# Fitting a nanobody to a Baoshanvirus oxidoreductase

This site on a Baoshanvirus oxidoreductase poses a mixed chemical problem. Its largely helical surface sets oily side chains beside acidic ones, and a binder must cover the former without stripping water from charges it cannot pair. All structures and binding outcomes here are computational estimates, with no measurements behind them.

Target sequence: MEELKSLKEVEVEKDSQDNLILFISQNNCGKCTVLEFGIPSYMDALELDIPVAHINIDDLEEGRELAEDYYELTSTPTLIAYKKGEQVGRQNSVEGIQQLDALVKDLGISLS

Starting nanobody: QVQLQESGGGLVQAGGSLRLSCAASGRTSSIVAVGWFRQAPGKEREFVATITSKRGNTYYTDSVKGRFTISRDNAKNTVYLQMNSLKPDDTAVYYCAAWTNVYDLGSLDRDSAYWGQGTQVTVSS

Co-folded model of the target and the binder:
């Protein structure tokens, strides 16, 4: 999982990857903390090699308010799937790891 | 069924080291990840480190990065937590947990993981 500290770095990562999942977190978010270990474990268990980038909006160089506006955030954790830099899926208010299945499907990747 | 037994806790001076062990028995081939958690008095149980079963990917909470190392001995079905440069703030009961269902990853509910009984780590100044 790639830890990024700016929105600029996110845009570079989107342009460099055919598939990308963006994990958006904030401080004092218990479900965000759980996903930090849950996402890598999910990818390993299902033998998936989908790149994942992680930002914490409280640690971003551009500031929290710009990130909230840019991503139209209503909640955290939020997961966004990009295919060739284009948003193809999104999960707001992520409550469990099974919501990754929807994003993997949005990327056109089969789960078996 | 999976059973977990922790060992290796104790009293140590600040700056010291301990190695915790989590021995797994039962249907260990079904484990998808093993993690270490800790709980200090009056606080919630918090994540420390995990290791995945297939690829051996590791993840750490920020406060232990560079000081703690999680590892696995497949021949012994045992996961270790090497704790170096210990601080008084590391004082807690340390628990190991094992998940056997990928969709239970990230849940701390009693039914979502198999838990050990815990081992006390006390770091004195």
């Amino acid at each position: 999982m790639e830890e990024l500290k700016s929105l600029k770095e996110v845009e570079v990562e989107k342009d460099s990857q055919d598939n990308l999942i963006l994990f958006i977190s904030q401080n004092n978010c218990g479900k965000c903390t759980v996903l930090e270990f849950g996402i890598p474990s999910y990818m390993d268990a299902l033998e998936l090699d989908i790149p994942v980038a992680h930002i914490n909006i409280d640690d971003l160089e551009e500031g929290r308010e710009l990130a909230e506006d840019y991503y139209e955030l209503t909640s955290t954790p939020t997961l966004i799937a990009y295919k060739k830099g284009e948003q193809v899926g999104r999960q707001n208010s992520v409550e469990g790891i099974q919501q990754l299945d929807a994003l993997v499907k949005d990327l056109g990747i089969s789960l078996s | 069924q999976v059973q977990l037994q922790e060992s290796g806790g104790g009293l140590v001076q600040a700056g010291g080291s301990l190695r915790l062990s989590c021995a797994a028995s039962g249907r260990t081939s079904s484990i998808v990840a093993v993690g270490w958690f800790r709980q200090a008095p009056g606080k919630e149980r918090e994540f420390v480190a995990t290791i995945t079963s297939k690829r051996g990917n590791t993840y750490y909470t920020d406060s232990v990065k560079g000081r703690f190392t999680i590892s696995r001995d497949n021949a012994k079905n045992t996961v270790y937590l090497q704790m170096n440069s210990l601080k008084p703030d590391d004082t807690a009961v340390y628990y190991c947990a094992a998940w056997t269902n990928v969709y239970d990853l990230g849940s701390l509910d009693r039914d979502s993981a198999y838990w050990g009984q815990g081992t006390q780590v006390t770091v004195s100044s």

Residues are numbered sequentially along each chain, without an antibody numbering scheme. Mutations are always in the nanobody, and each trial is compared with the baseline, the best design so far.

## CDR1 and CDR3 on the helical face

Trial 1 changes Val32 to Leu in CDR1, and computed binding goes up. Valine packs against target Ala45, whereas the longer leucine only grazes it. Target Phe37 gains nanobody Leu108 as a partner but loses three others, so the contacts do not explain the gain. Leu32 enters the baseline.

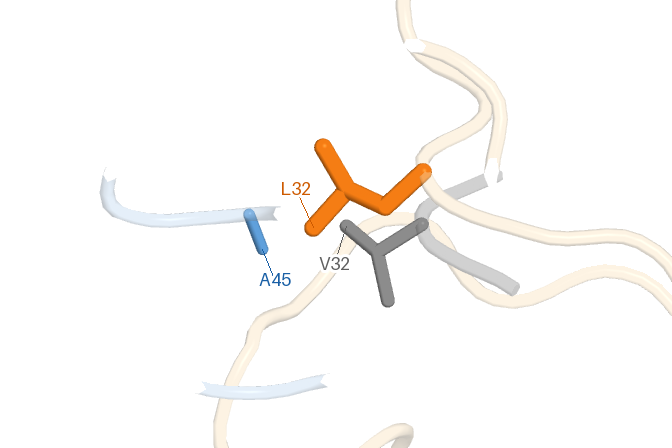
Val32 to Leu beside target Ala45, with the old side chain gray, the new one orange and target residues blue. Each close-up shows one of several predicted models, with close polar atoms joined by dashes; the text goes by what most predictions agree on, which may be fewer bonds.

Trial 2 makes three CDR3 mutations, Tyr103 to Arg, Leu105 to Tyr and Leu108 to Val, and is far inferior by the score. Arg103 trades a hydrogen bond to target Asp101 for a salt bridge but loses target Ile97. Tyr105 touches more of the target, while Val108 lets go of target Phe37. The added contacts may not repay the lost nonpolar packing.

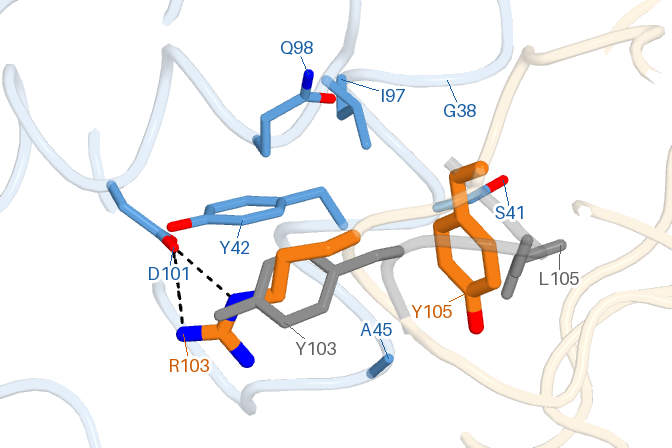
Tyr103 to Arg and Leu105 to Tyr, with target Ser41, Tyr42, Ile97 and Asp101.

In trial 3, Gly106 to Phe lowers computed binding. The glycine hardly meets the target; the ring lies against target Phe37, Gly38 and Ser41, while nanobody Leu108 loses target Phe37. The bulk may displace a neighbor or restrict a loop that needs glycine's flexibility.

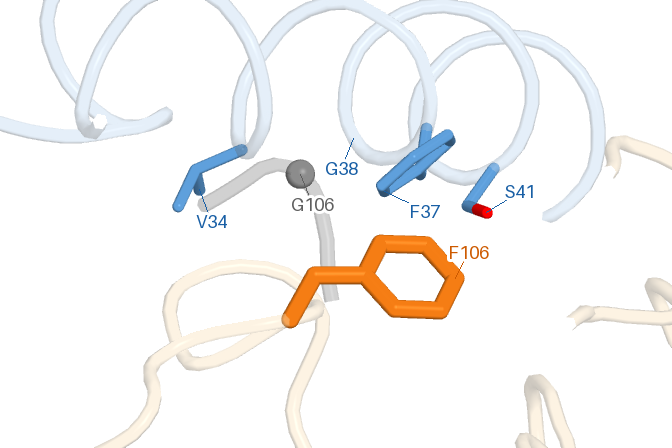
Gly106 to Phe near target Phe37, Gly38 and Ser41, with the old binder laid onto the new pose.

## The margins of the contact

Trial 4 combines Tyr59 to Ser in CDR2 with Arg110 to Tyr and Ala113 to Leu in CDR3, and proves superior by the score. Ser59 keeps target Phe37 but loses Pro40. Tyr110 brushes target Val34, where arginine had no stable contact, and position 113 has no steady partner either way. These small changes offer no clear cause, and all three mutations carry forward.

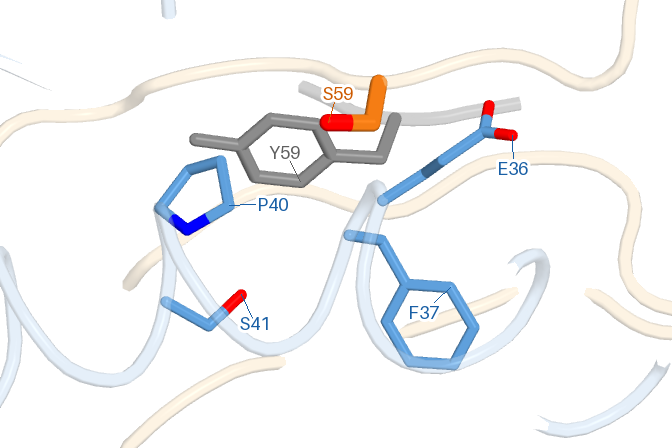
Tyr59 to Ser, with target Glu36, Phe37 and Pro40.

With Leu32 to Val, Thr100 to Val and Leu108 to Arg, trial 5 sends computed binding sharply down. No reliable pose emerges. In the baseline, Leu32 meets target Ala45, Thr100 has no steady partner, and Leu108 rests on target Gly30, Lys31 and Val34. Placing a positive charge near that lysine is one plausible cost.

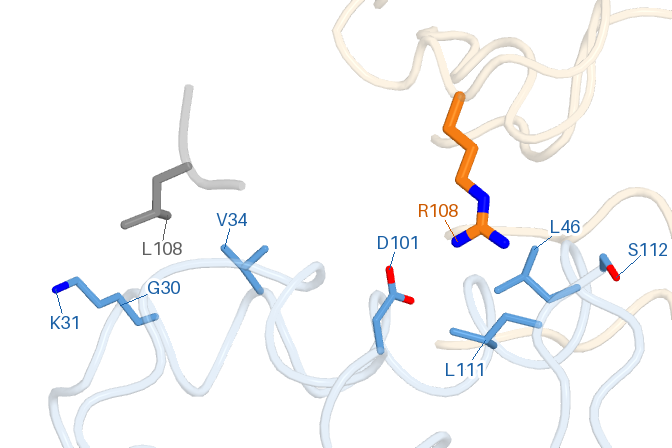
Leu108 to Arg, with the variant laid onto the earlier pose and target Gly30, Lys31 and Val34 drawn.

Trial 6, Val102 to Trp in CDR3, leaves computed binding about level. The indole keeps valine's contacts with target Tyr42 and Leu46 and adds Ala45, but the pose shifts and nanobody Leu32 loses Ala45. The position seems to tolerate bulk without rewarding it, and the baseline stands.

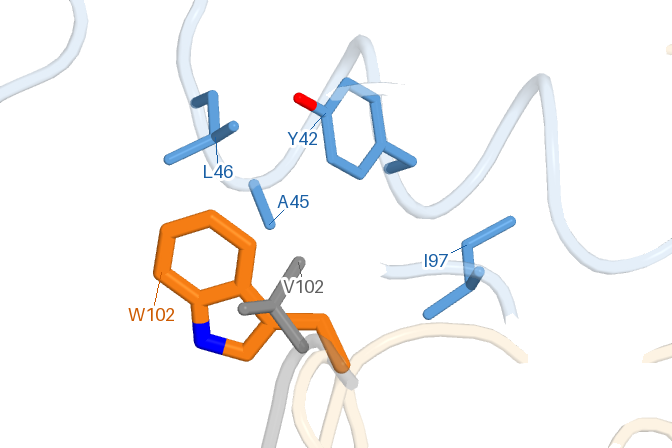
Val102 to Trp among target Tyr42, Ala45 and Leu46.

## CDR2 and the acidic patch

Trial 7 changes Lys54 to Ala, Arg55 to Ile and Leu108 to Ala. The result is far inferior by the score, with no dependable pose. In the baseline, Lys54 forms a salt bridge with target Glu47, and Arg55 with target Asp44 and Asp49. Removing both CDR2 charges probably hurts, though shortening Leu108 may contribute.

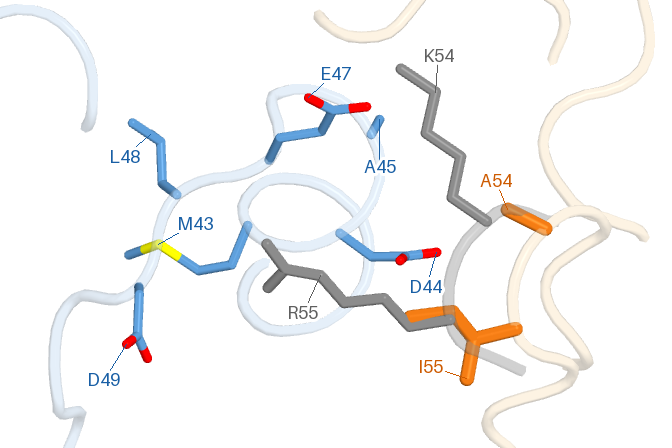
Lys54 to Ala and Arg55 to Ile, with target Asp44, Glu47 and Asp49.

Computed binding goes down in trial 8, which brings Thr50 to Arg, Arg55 to Met and Leu105 to Tyr. Met55 keeps the backbone hydrogen bond to target Asp44 but cannot form arginine's salt bridges. In a shifted pose, Arg50 adds a hydrogen bond to the backbone of target Glu36, and Tyr105 gives up target Ser41 and only skims Ile97. The charge added at 50 apparently does not replace the one lost at 55.

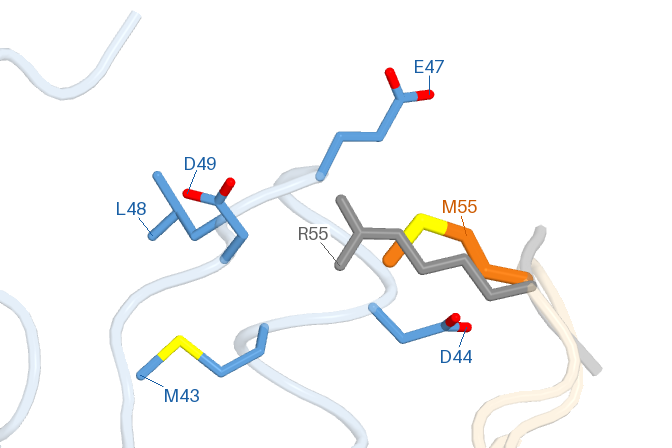
Arg55 to Met, with target Asp44, Glu47 and Asp49.

Trial 9 tries Leu32 to Ile, Arg55 to Tyr and Leu108 to Ile, and is inferior by the score. Ile32 still meets target Ala45, while Ile108 loses target Gly30. Tyr55 lies against target Asp44, but the salt bridges and the hydrogen bonds to the Glu47 and Leu48 backbone are gone. A neutral ring seems a poor match for this acidic patch.

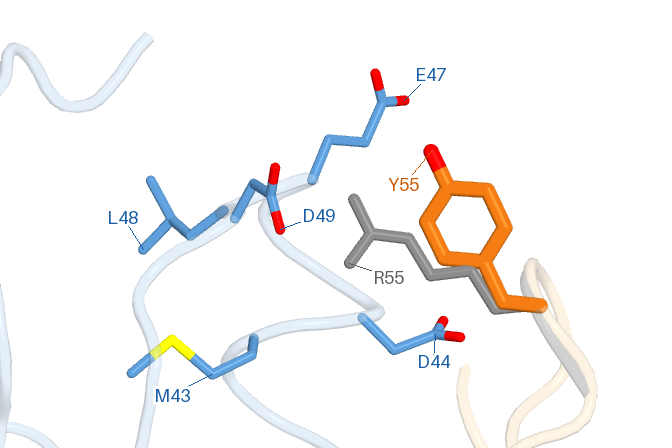
Arg55 to Tyr, with target Asp44, Glu47, Leu48 and Asp49.

For trial 10, Thr52 to Ile, Lys54 to Glu and Tyr110 to Leu, computed binding falls steeply and the pose is uncertain. Isoleucine lacks the hydroxyl with which Thr52 can hydrogen-bond to target Asp44, and Glu54 would face target Glu47 with a like charge. Either could matter more than replacing Tyr110, which only brushes the target.

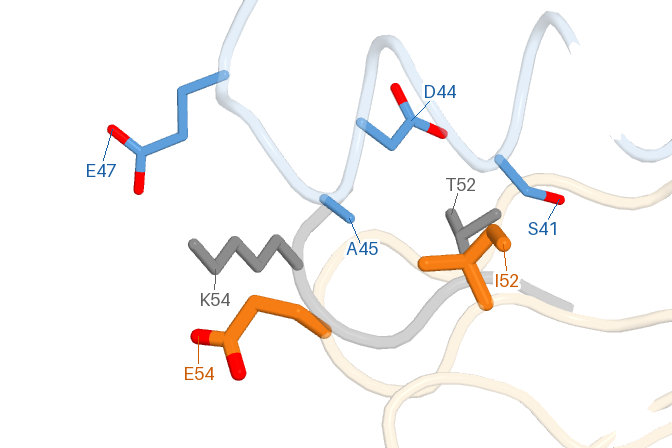
Thr52 to Ile and Lys54 to Glu, with target Ser41, Asp44 and Glu47.

## The loops around target Val34 and Phe37

Trial 11 introduces Asn57 to Val, Gly106 to Asp and Leu108 to Pro. It is far inferior by the score and yields no trustworthy pose. Asn57 and Gly106 make only glancing contacts in the baseline. Aspartate would bring charge near target Val34, Leu35 and Ile97, while proline constrains the backbone and removes leucine's reach, so CDR3 may no longer fit.

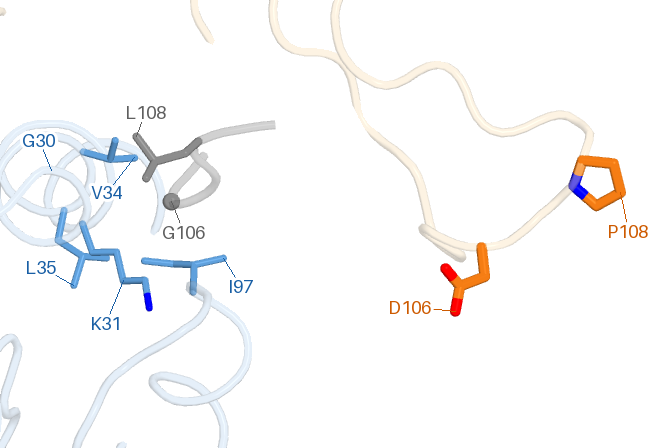
Gly106 to Asp and Leu108 to Pro, with the variant laid onto the earlier pose near target Val34, Leu35 and Ile97.

Ser59 to Phe, Trp99 to Tyr and Leu105 to Gln make up trial 12, and computed binding drops heavily. As the pose shifts, position 59 trades target Phe37 for Pro40. The smaller ring at 99 keeps target Phe37 and adds Ser41, which polar Gln105 no longer holds. The contacts single out no cause.

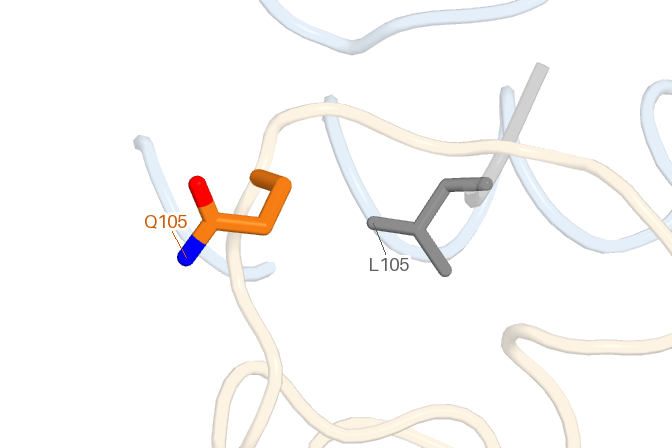
Leu105 to Gln, with the old binder laid onto the new pose and no target residue close enough to draw.

Trial 13 applies Ser59 to Tyr, Thr100 to Val and Tyr110 to Trp, and computed binding rises. In a shifted pose, the restored Tyr59 leaves target Phe37, packs against Met1, Glu36 and Pro40, and hydrogen-bonds to Glu3 and Glu36. Trp110 spreads over target Gly30, Thr33 and Val34, while Val100 has no steady partner. Both rings plausibly help, though neither is tested alone. Tyr59 was dropped in the gain of trial 4, so its value may depend on the pose. All three mutations join the baseline.

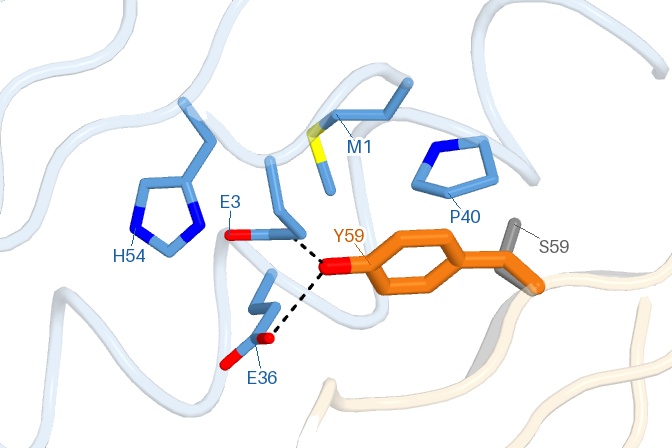
Ser59 to Tyr near target Met1, Glu3, Glu36 and Pro40, with the old binder laid onto the new pose.

Trial 14, with Leu32 to Trp, Leu105 to Phe and Ser107 to Asn, is inferior by the score. Trp32 reaches only target Ala45, as leucine does. Phe105 loses a faint contact with target Gln98, and Asn107, like serine, just grazes target Glu95 and Gly96. The extra bulk finds no new partners.

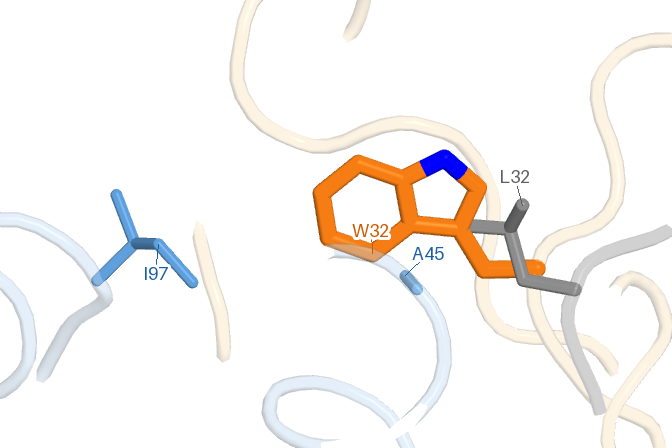
Leu32 to Trp, with target Ala45 and Ile97.

## CDR2 side chains and the CDR3 loop

In trial 15, Ser53 to His, Arg55 to Tyr and Tyr59 to Asn take computed binding far down. Position 53 stays marginal. Tyr55 forfeits the salt bridges to target Asp44 and Asp49, and the shorter Asn59 loses the hydrogen bonds to target Glu3 and Glu36. Weakening both acidic contacts probably accounts for the fall.

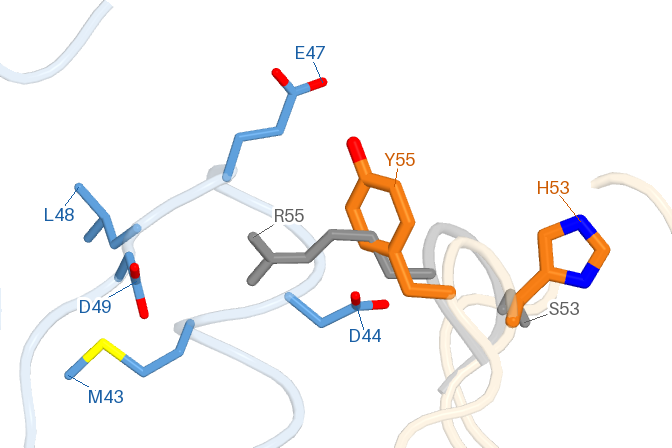
Arg55 to Tyr and Ser53 to His, with target Asp44, Glu47 and Asp49.

Trial 16 changes Gly35 to Glu in CDR1, along with Gly106 to Leu and Ser107 to Asn, and is far inferior by the score. The complex cannot be placed with confidence. In the baseline, Gly35 skirts target Phe37, and Gly106 and Ser107 skirt target Glu95 and Gly96. Such light contact need not mean there is room for larger residues.

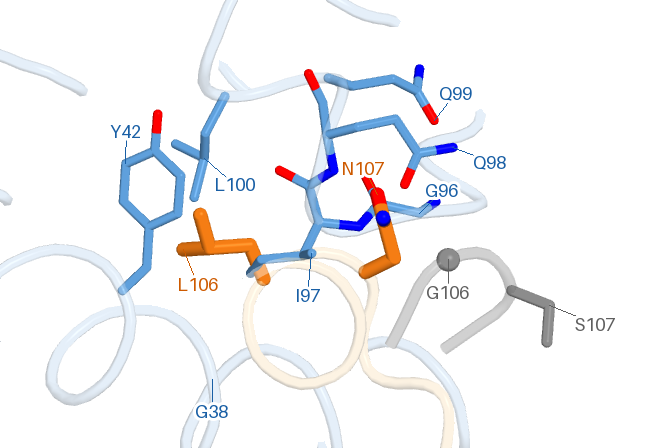
Gly106 to Leu and Ser107 to Asn, with the variant laid onto the earlier pose near target Gly96, Ile97 and Gln98.

Trial 17 makes the conservative mutations Gly35 to Ser, Thr52 to Ser and Tyr59 to Phe, and computed binding drops sharply. The pose shifts, Ser35 has no steady contact, and Ser52 keeps its bond to target Asp44 but loses Pro40. Phe59 retains only target Pro40, suggesting that tyrosine's hydroxyl helps hold the ring beside target Glu3 and Glu36.

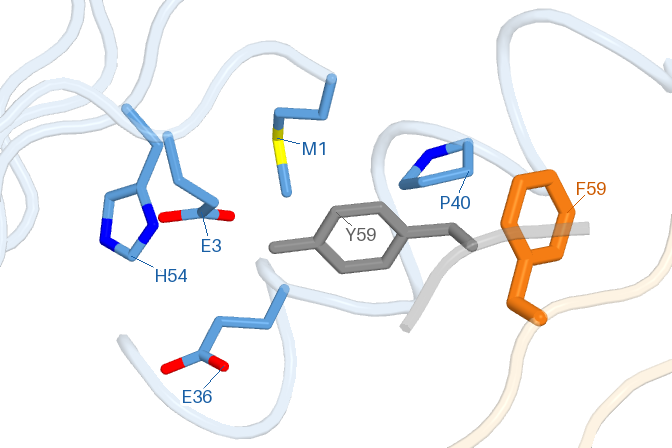
Tyr59 to Phe, with target Glu3, Glu36 and Pro40.

Thr52 to His, Leu105 to Val and Leu108 to Arg leave trial 18 far inferior by the score, without a credible pose. Leu105 is peripheral, but baseline Leu108 nestles among target Lys31, Val34, Leu35 and Val94 to Gly96, with a backbone hydrogen bond to Glu95. Arginine probably suits that partly oily niche poorly, and His52 may crowd target Asp44.

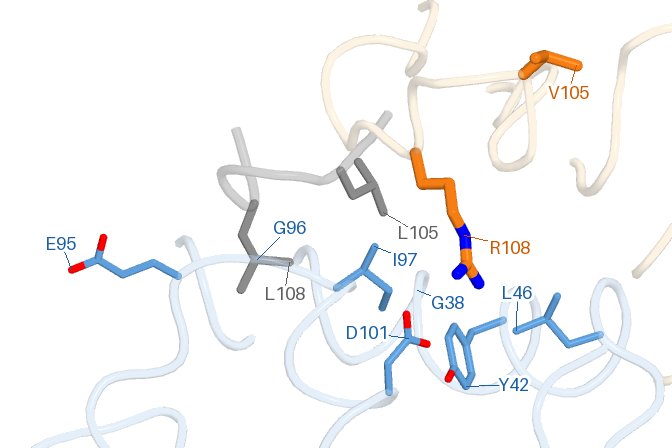
Leu108 to Arg and Leu105 to Val, with the variant laid onto the earlier pose near target Glu95, Gly96 and Ile97.

## What this target asks of a binder

The best design comes from trial 13 and is far superior to the start by the score, with a confidently predicted interface. It carries Leu32, Val100, Trp110 and Leu113.

Final nanobody: QVQLQESGGGLVQAGGSLRLSCAASGRTSSILAVGWFRQAPGKEREFVATITSKRGNTYYTDSVKGRFTISRDNAKNTVYLQMNSLKPDDTAVYYCAAWVNVYDLGSLDWDSLYWGQGTQVTVSS

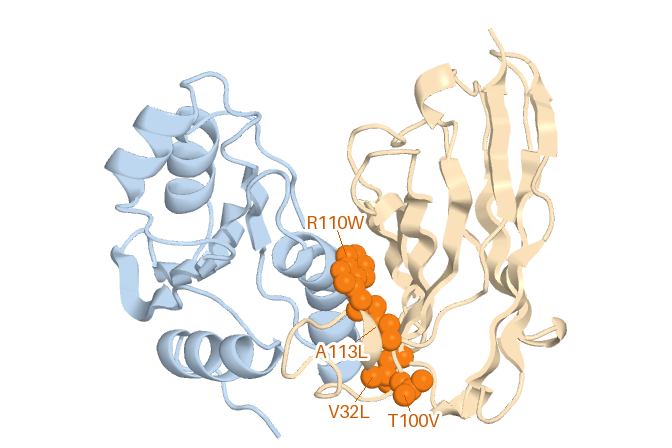
The final complex, with the target pale blue, the binder pale orange and side chains that differ from the start as orange spheres.

The predictions favor a nonpolar core with matched polar contacts around it. Nanobody Ala33, Phe37, Phe47, Thr50, Trp99 and Leu113 surround target Phe37, while Leu108 and Trp110 cover target Val34. Leucine at 32, beside target Ala45, has the only gain shown by a single mutation.

For the acidic residues, the predictions favor positive Lys54 and Arg55 facing target Asp44, Glu47 and Asp49, and a small hydroxyl-bearing residue at 52. Tyrosines at 59 and 103 combine packing with hydrogen bonds, the first to target Glu3 and Glu36 and the second to target Asp101.

They disfavor removing the CDR2 charges, replacing Leu108 or enlarging Gly106, and extra bulk at 32 or 102 brings no predicted benefit. Most of these preferences are inferred from combined mutations, so they are firmer as a pattern than at any single position.